# Reading an Interface: A Helical Minibinder on a DUF7448 Domain

The most distinctive residue of this site is an aspartate on a β-strand of the target, because a single binder lysine meets it and a neighboring glutamate with salt bridges while also hydrogen-bonding to the residues around them. The target is a DUF7448 domain-containing protein from unclassified Caudoviricetes, the tailed bacteriophages. The binder is a 94-residue helical minibinder. Every structure here is a computer model, and every effect on binding is that model's estimate, not a measurement.

Target sequence: MSEQGEYVYEQLIGKTFDKVYQNGDVIYFEQDGEVVYKLAHDQSCCEHVYIESVVGDLNDLTGQPLYIAEVVYQDASEEADSDGYVPDSATWSFFKFATIKGYVDVRFHGSSNGYYSETAELFEKGSWGFNYV

Starting binder, the first parent sequence: NWWRSSRLSRLEIQRKMMRIARMAKKLGKKLHDSDVDPDLRKELHKLAKKMQMLNVTEEDAEELIRVLRKLIEEVPDDPRIVEEIEEIIKEIQQ

Modelled complex:
Amino acid sequence: MSEQGEYVYEQLIGKTFDKVYQNGDVIYFEQDGEVVYKLAHDQSCCEHVYIESVVGDLNDLTGQPLYIAEVVYQDASEEADSDGYVPDSATWSFFKFATIKGYVDVRFHGSSNGYYSETAELFEKGSWGFNYV
Amino acid sequence: NWWRSSRLSRLEIQRKMMRIARMAKKLGKKLHDSDVDPDLRKELHKLAKKMQMLNVTEEDAEELIRVLRKLIEEVPDDPRIVEEIEEIIKEIQQ
Repeated sequence: MSEQGEYVYEQLIGKTFDKVYQNGDVIYFEQDGEVVYKLAHDQSCCEHVYIESVVGDLNDLTGQPLYIAEVVYQDASEEADSDGYVPDSATWSFFKFATIKGYVDVRFHGSSNGYYSETAELFEKGSWGFNYV
Repeated sequence: NWWRSSRLSRLEIQRKMMRIARMAKKLGKKLHDSDVDPDLRKELHKLAKKMQMLNVTEEDAEELIRVLRKLIEEVPDDPRIVEEIEEIIKEIQQ
């Protein structure tokens, strides 16, 4: 079980998943018929966080062990949204996953009034936040 | 204090900052419906976000400690929250 504050992305290296799929703004990773990781945002209030794009085939993340699992966060607070408004706070969350079958890049965009987190994270089953996303 | 040891690789520093960020975000979530000063809550979330960025600095980490210490003054009724705050400070300083 992951400890509070643990860097969970290294845990995925070497693991093999039965299914990896998107439902709404969540990416689910299954082992043995059970969801064991979720890539998501833990909603606090009024912030808007969504999967902006998935490049690659999520099915390429199944059946073979992962050898890449990474995240990079980028400040987006000075960028106007699709309506031309600049939010008080905004963040890109860039995830990369790979097996020998292929690479998948998942990009989340999040915006908020500056009081709430707008980032996406990987949640492990049994850790704080997993059951709320 | 791992900032000052200078022996940690860039990746090891990033891992530690990401752990700190997750702890700080979890704390912020727990303070959501509290009477804590909204400006202090906003600073906590801003600094937690910064801990996850590649351009995080030692000064950002020191500011997070200052915010966390102010939070202790506002939540004296909940020893679990105080203990959690102290754990984050310890993690930053180790």

The aspartate is target Asp75, its partner is target Glu118, and the lysine is binder Lys49 on helix 2. Nearby, binder Met53 covers target Tyr73, Gln74 and Asp75. Helix 1 of the binder brings Arg22 and Lys25 to target Glu121, and Lys29 to target Asp42. Target Tyr115 and Tyr116 lie under the start of helix 2. Each variant below is compared with the parent sequence of its moment.

## M23Q + K42N

Binder Met23, on helix 1, sits only loosely near target Gln4 and Gly5. Binder Lys42, on helix 2, lies against target Gly114 and Tyr115. Against the target, M23Q + K42N is predicted to make for a worse binder, so the parent sequence stays. The model finds no reliable placement for the variant. Asparagine is shorter than lysine and may cover Tyr115 less well, but the two mutations are not separated.

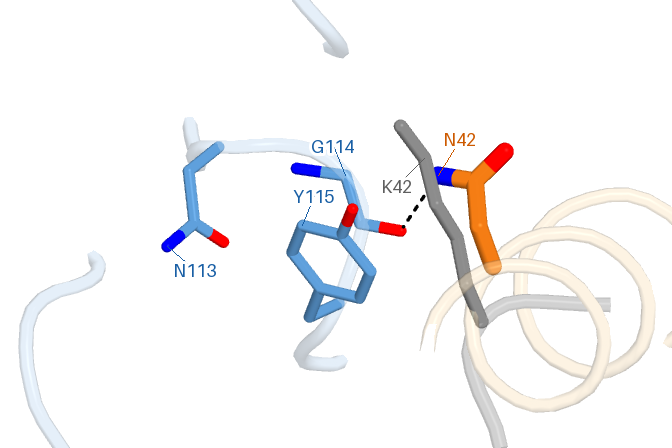
Binder K42N beside target Asn113, Gly114 and Tyr115, with the old side chain in gray, the new one in orange and the target in blue. Dashes in these pictures mark polar contacts in a single prediction; a bond that most other predictions lack is treated as absent in the text.

## R19L + K49Q

Binder Arg19 rests on target Gly5 and Glu6. Binder Lys49 forms salt bridges with target Asp75 and Glu118 and hydrogen bonds with Ser89, Thr91 and the backbone of Ala90. Note: R19L + K49Q is expected to weaken the complex with the target severely, and the parent sequence is kept. No dependable pose emerges. Glutamine is polar but uncharged, so it cannot replace the salt bridges, a likely though unisolated cause.

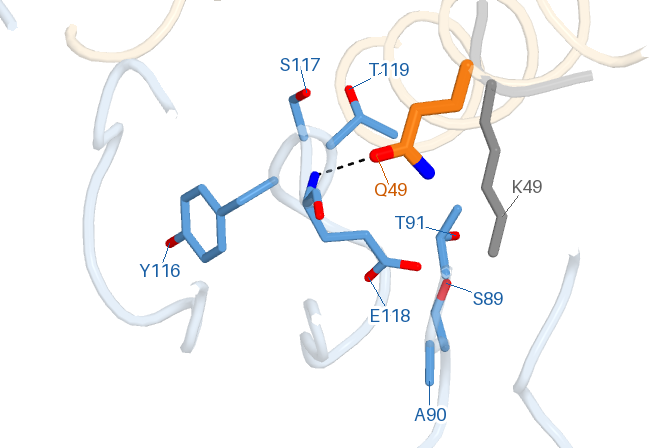
Binder K49Q among target residues including Ser89, Ala90, Thr91 and Glu118.

## K26E + K29W

Binder Lys26 touches target Gln4 and Trp128. Binder Lys29 pairs with target Asp42, hydrogen-bonds to the backbone of Gln43 and also leans on Trp128. Were the binder to take on K26E + K29W, the predicted result would be no real change in binding; the parent sequence remains. Glu26 has no lasting contact, while Trp29 moves onto target Tyr116. That aromatic contact may offset the lost charge pairing.

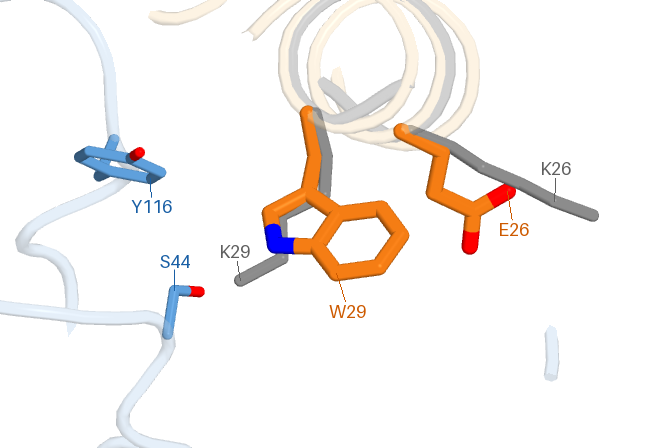
Binder K29W and K26E near target Ser44 and Tyr116, with the old binder laid onto the new pose.

## R22W + K26V + K49Y + M53I

Four contact residues change together. Binder Arg22 pairs with target Glu121, hydrogen-bonds to the backbone of Leu122 and touches Gly5; Lys26, Lys49 and Met53 have the contacts already described. If we introduce R22W + K26V + K49Y + M53I, what we would see, by the model's prediction, is much looser binding. The parent sequence stands. The variant has no trustworthy pose. Two positive charges facing target acids disappear, which may contribute, but no single mutation can be blamed.

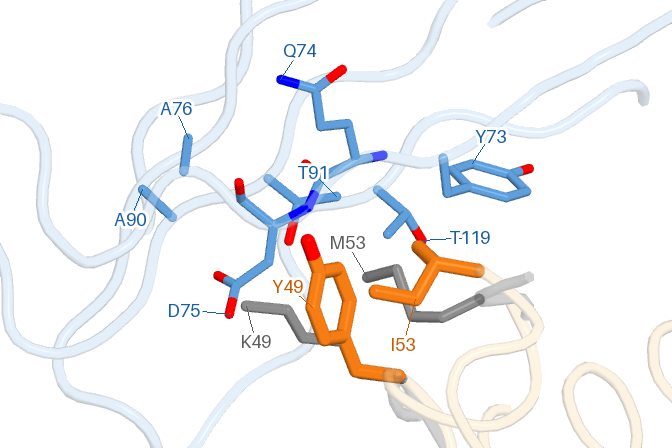
Binder K49Y and M53I near target Tyr73, Asp75 and Thr91, with the variant laid onto the earlier design's pose.

## R15W + K29I

Binder Arg15, on helix 1, covers target Tyr7 and forms a salt bridge with Glu10. Lys29 still holds Asp42. Against the target, R15W + K29I is predicted to make for an essentially unchanged binder, and the parent sequence is retained. Trp15 keeps Tyr7 but gives up Glu10, and Ile29 only grazes target Ser44. Aromatic contact between Trp15 and Tyr7 may compensate for some of the lost charge.

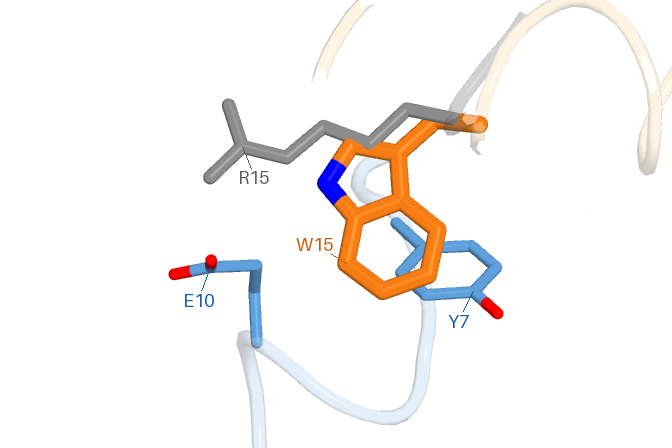
Binder R15W beside target Tyr7 and Glu10.

## W2I + E91L

Binder Trp2, in a loop, and Glu91, on helix 4, both lie away from the target with no steady contact. Note: W2I + E91L is expected to strengthen the complex with the target, and this variant becomes the parent sequence. Neither new side chain reaches the target, so the contacts do not explain the gain, nor do they show which mutation matters.

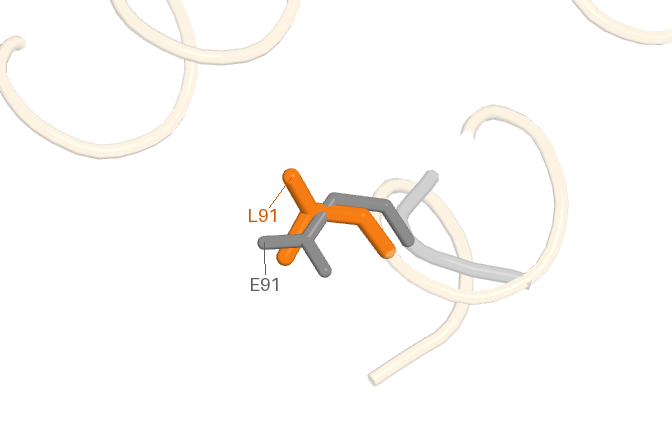
Binder E91L on helix 4, with no target residue close enough to be drawn.

## K30M

Binder Lys30 is on helix 1 but has no steady target contact. Were the binder to take on K30M, the predicted result would be about the same binding, so the parent sequence holds. Met30 also makes no contact. Small losses appear elsewhere, at Lys26 with target Gln4 and Lys42 with target Gly114. The result fits a position outside the interface.

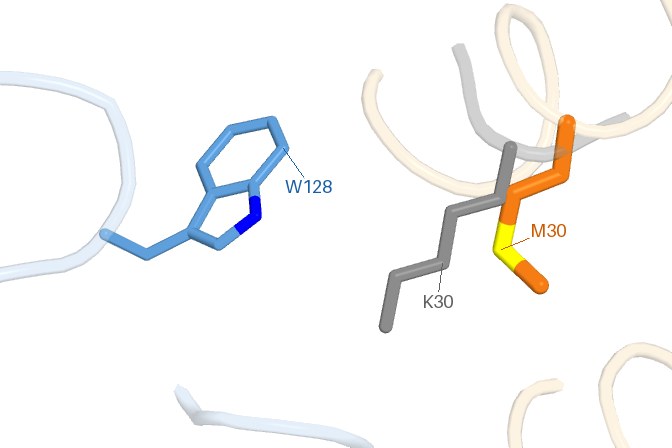
Binder K30M, with target Trp128 drawn nearby.

## M23L + K49E

Binder Met23 remains at the margin near target Gln4 and Gly5. Lys49 keeps its salt bridges to Asp75 and Glu118 and, in this parent sequence, hydrogen-bonds to target Ser77 as well. If we introduce M23L + K49E, what we would see, by prediction, is far looser binding, and the parent sequence is unchanged. The model cannot place the variant with confidence. A negative glutamate would probably be repelled by the target's acidic pair.

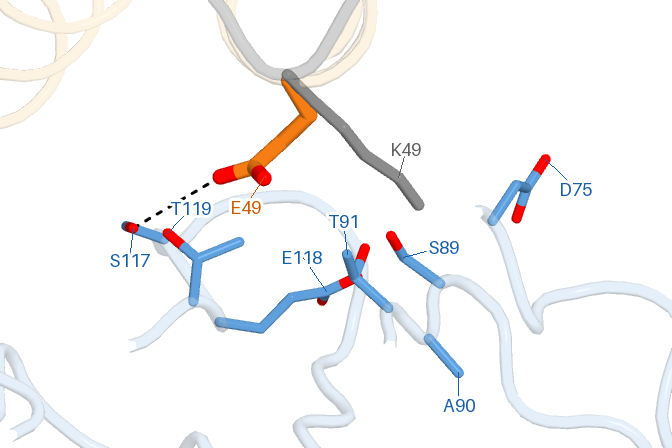
Binder K49E near target Asp75, Ser89, Thr91 and Glu118.

## K49L

Here Lys49 changes alone, with the same salt bridges and hydrogen bonds at stake. Against the target, K49L is predicted to make for a much worse binder; the parent sequence stays in place. Again there is no reliable pose. Leucine can neither carry a charge nor hydrogen-bond through its side chain, which is the likely difficulty among these polar target residues.

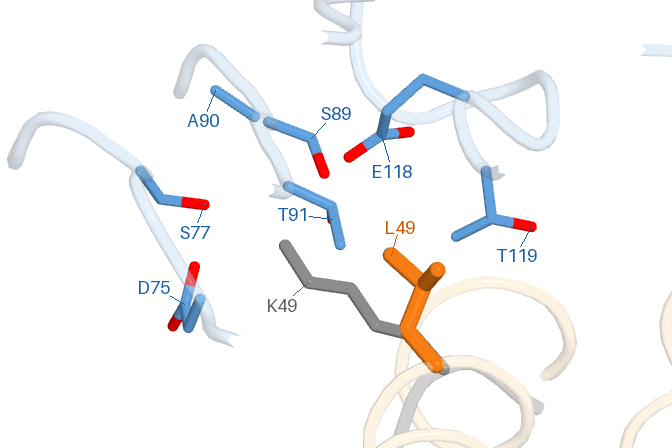
Binder K49L among target Asp75, Ser77, Ser89 and Glu118, with the variant laid onto the earlier design's pose.

## R22E

Binder Arg22 pairs with target Glu121, hydrogen-bonds to the backbone of Leu122 and touches Phe123. Note: R22E is expected to leave the complex with the target roughly unchanged, and the parent sequence is kept. Glu22 turns to target Met1, touching it and hydrogen-bonding to its backbone. Binder Arg19 also reaches Met1, and His45 gains a hydrogen bond to target Ser89. These new contacts may balance the lost salt bridge.

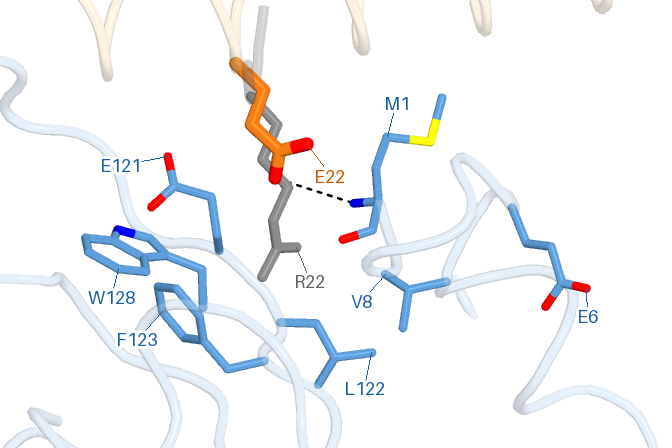
Binder R22E near target Met1, Glu121, Leu122 and Phe123.

## K26Y + S34E + E43R + H45N

Binder Lys26 lies on target Gln4 and Trp128, and His45 on Tyr115 and Tyr116. Ser34 and Glu43 have no steady contact. Were the binder to take on K26Y + S34E + E43R + H45N, the predicted result would be an improvement in binding, and the variant becomes the parent sequence. Tyr26 keeps its predecessor's contacts. Asn45 stays on the tyrosines and adds hydrogen bonds to the backbone of target Gly114, Tyr116 and Ser117. Its polar amide may suit this exposed backbone, though the gain belongs to the set.

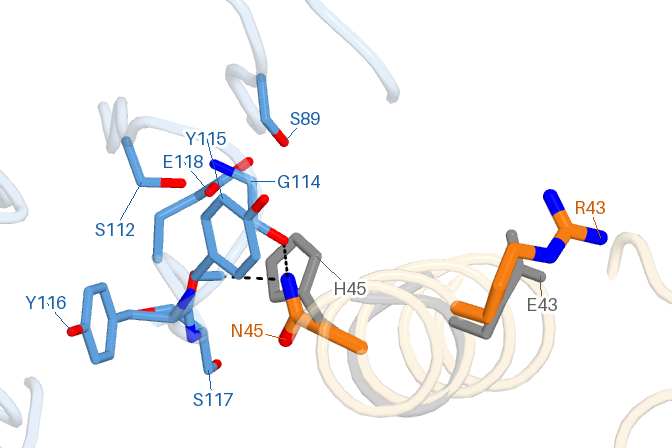
Binder H45N and E43R near target Gly114, Tyr115, Tyr116 and Ser117.

## M53H

Binder Met53, on helix 2, covers target Tyr73, Gln74 and Asp75. If we introduce M53H, what we would see, by the model's prediction, is much looser binding, so the parent sequence remains. His53 keeps those contacts, adds Thr91 and hydrogen-bonds to the backbone of Asp75. Its own contacts therefore do not explain the loss. Elsewhere, binder Lys25 loses hydrogen bonds to target Ser117 and Thr119.

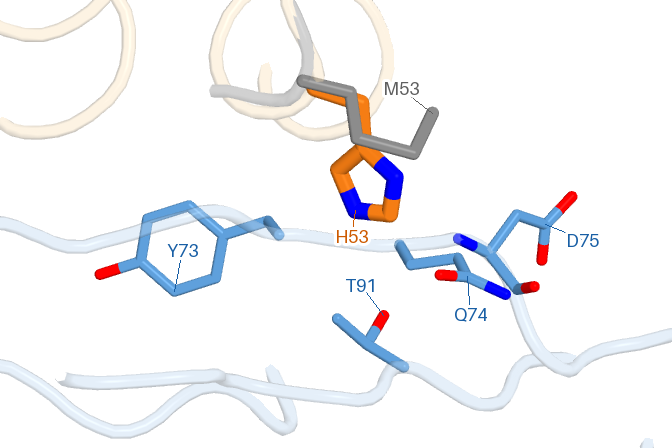
Binder M53H beside target Tyr73, Gln74, Asp75 and Thr91.

## M53K

The same Met53 is replaced by a charged residue. Against the target, M53K is predicted to make for a far worse binder, and the parent sequence is retained. No confident placement is found. Lysine swaps a nonpolar side chain for a charged one, which may suit the contact with Tyr73 poorly.

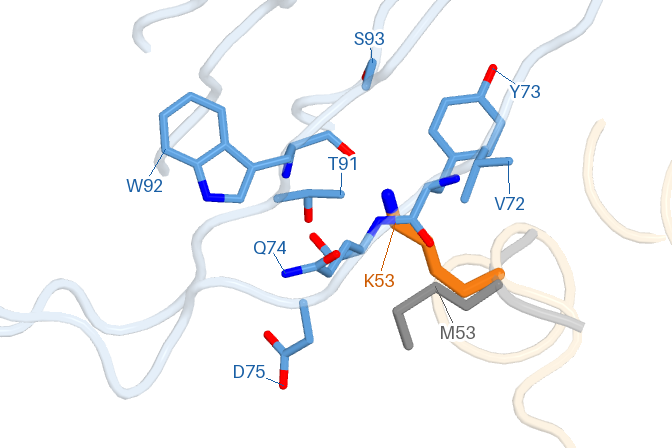
Binder M53K near target Tyr73, Gln74, Asp75 and Thr91, with the variant laid onto the earlier design's pose.

## K25M + R41K + Q52M + E87W

Binder Lys25 pairs with target Glu121 and hydrogen-bonds to Ser117 and Thr119. Gln52 touches Tyr73 and hydrogen-bonds to Thr119. Arg41 is only marginally near Tyr115 and Tyr116, and Glu87 is remote. Note: K25M + R41K + Q52M + E87W is expected to weaken the complex with the target greatly; the parent sequence stands. Met25 and Met52 still touch the target but lose the polar bonds, a plausible cause that the grouping leaves unproven.

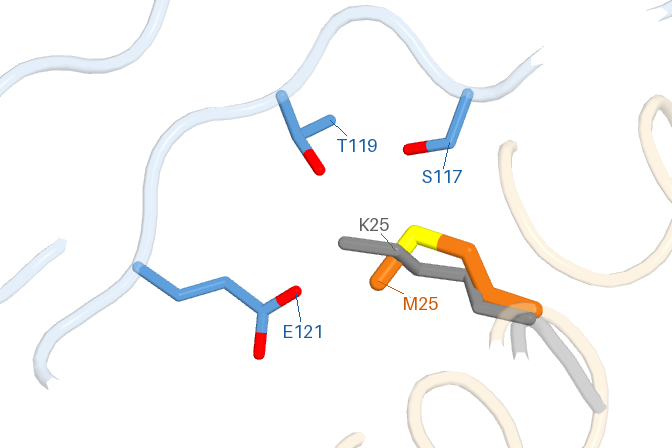
Binder K25M beside target Ser117, Thr119 and Glu121.

## K29L

Binder Lys29 forms its salt bridge with target Asp42, hydrogen-bonds to the backbone of Gln43 and touches Trp128. Were the binder to take on K29L, the predicted result would be a loss of binding, and the parent sequence is kept. Leu29 shifts to target Tyr116, and Asn45 loses hydrogen bonds to the backbone of Tyr116 and Ser117. Leucine cannot pair with Asp42, which probably contributes.

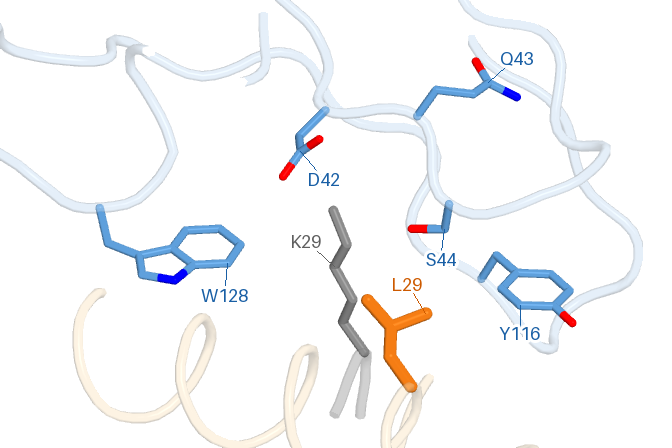
Binder K29L near target Asp42, Gln43, Tyr116 and Trp128.

## H32F

Binder His32, on helix 1, touches target Tyr116 and hydrogen-bonds to it. If we introduce H32F, what we would see, by prediction, is steady binding, so the parent sequence does not change. Phe32 stays on Tyr116 and adds Cys45. The aromatic contact survives, which may make up for the lost hydrogen bond.

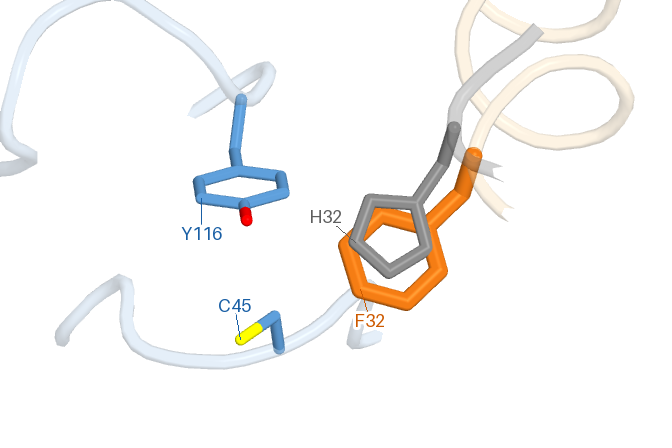
Binder H32F beside target Cys45 and Tyr116.

## A48R

Binder Ala48, on helix 2 beside Lys49, has no steady target contact. Against the target, A48R is predicted to make for a better binder, and it becomes the parent sequence. Arg48 reaches target Ser117, probably because it is much longer than alanine. The whole pose also shifts: Lys25 now hydrogen-bonds to the backbone of target Asp42 and Lys29 touches Ser44, while Arg19 and Arg22 leave Gly5. The gain may therefore not come from Arg48's contact alone.

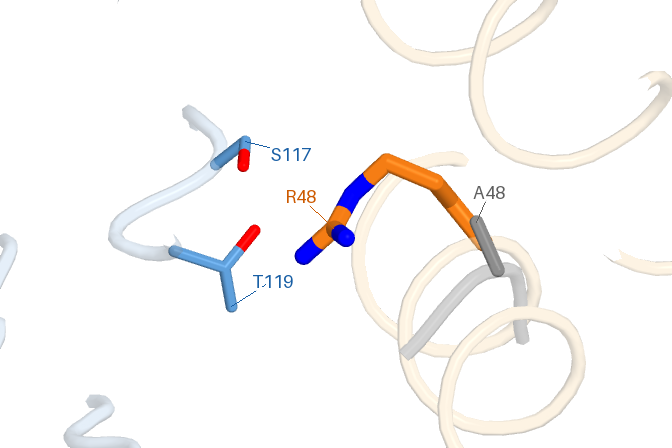
Binder A48R near target Ser117 and Thr119.

The overall best is this last variant, which carries W2I, E91L, K26Y, S34E, E43R, H45N and A48R. It is predicted to bind far better than the starting design.

Final binder: NIWRSSRLSRLEIQRKMMRIARMAKYLGKKLHDEDVDPDLRKRLNKLRKKMQMLNVTEEDAEELIRVLRKLIEEVPDDPRIVEEIEEIIKLIQQ

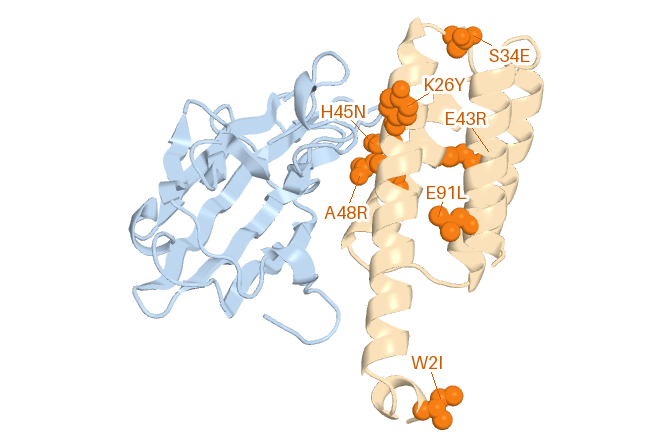
The whole final complex, with the target in pale blue, the binder in pale orange and the side chains that differ from the start as orange spheres.

## What This Target Wants from a Binder

The predictions favor, above all, a lysine at binder position 49, where target Asp75 and Glu118 call for positive charge and the surrounding residues offer hydrogen bonds. Glutamine, tyrosine, glutamate and leucine all fare much worse there, though only leucine is tested alone. At position 53 they favor methionine over target Tyr73; histidine and lysine each fail alone, and isoleucine is seen only within a group.

Around target Asp42, a lysine at position 29 is favored over leucine, but tryptophan and isoleucine are tolerated in pairs, so the demand is softer. Lysine at 25 and glutamine at 52 supply polar bonds that seem worth keeping, with evidence only from a combined variant. Position 22 tolerates even a reversal of charge.

Near target Tyr115 and Tyr116, the predictions favor asparagine at 45, an aromatic residue at 32 and arginine at 48. Tyrosine at 26 suits Trp128, although it and asparagine 45 arrive together. What to avoid is losing the positive charge at 49 or placing a polar side chain at 53. Finally, W2I + E91L shows that changes away from the interface can matter in the model for reasons the contacts do not reveal.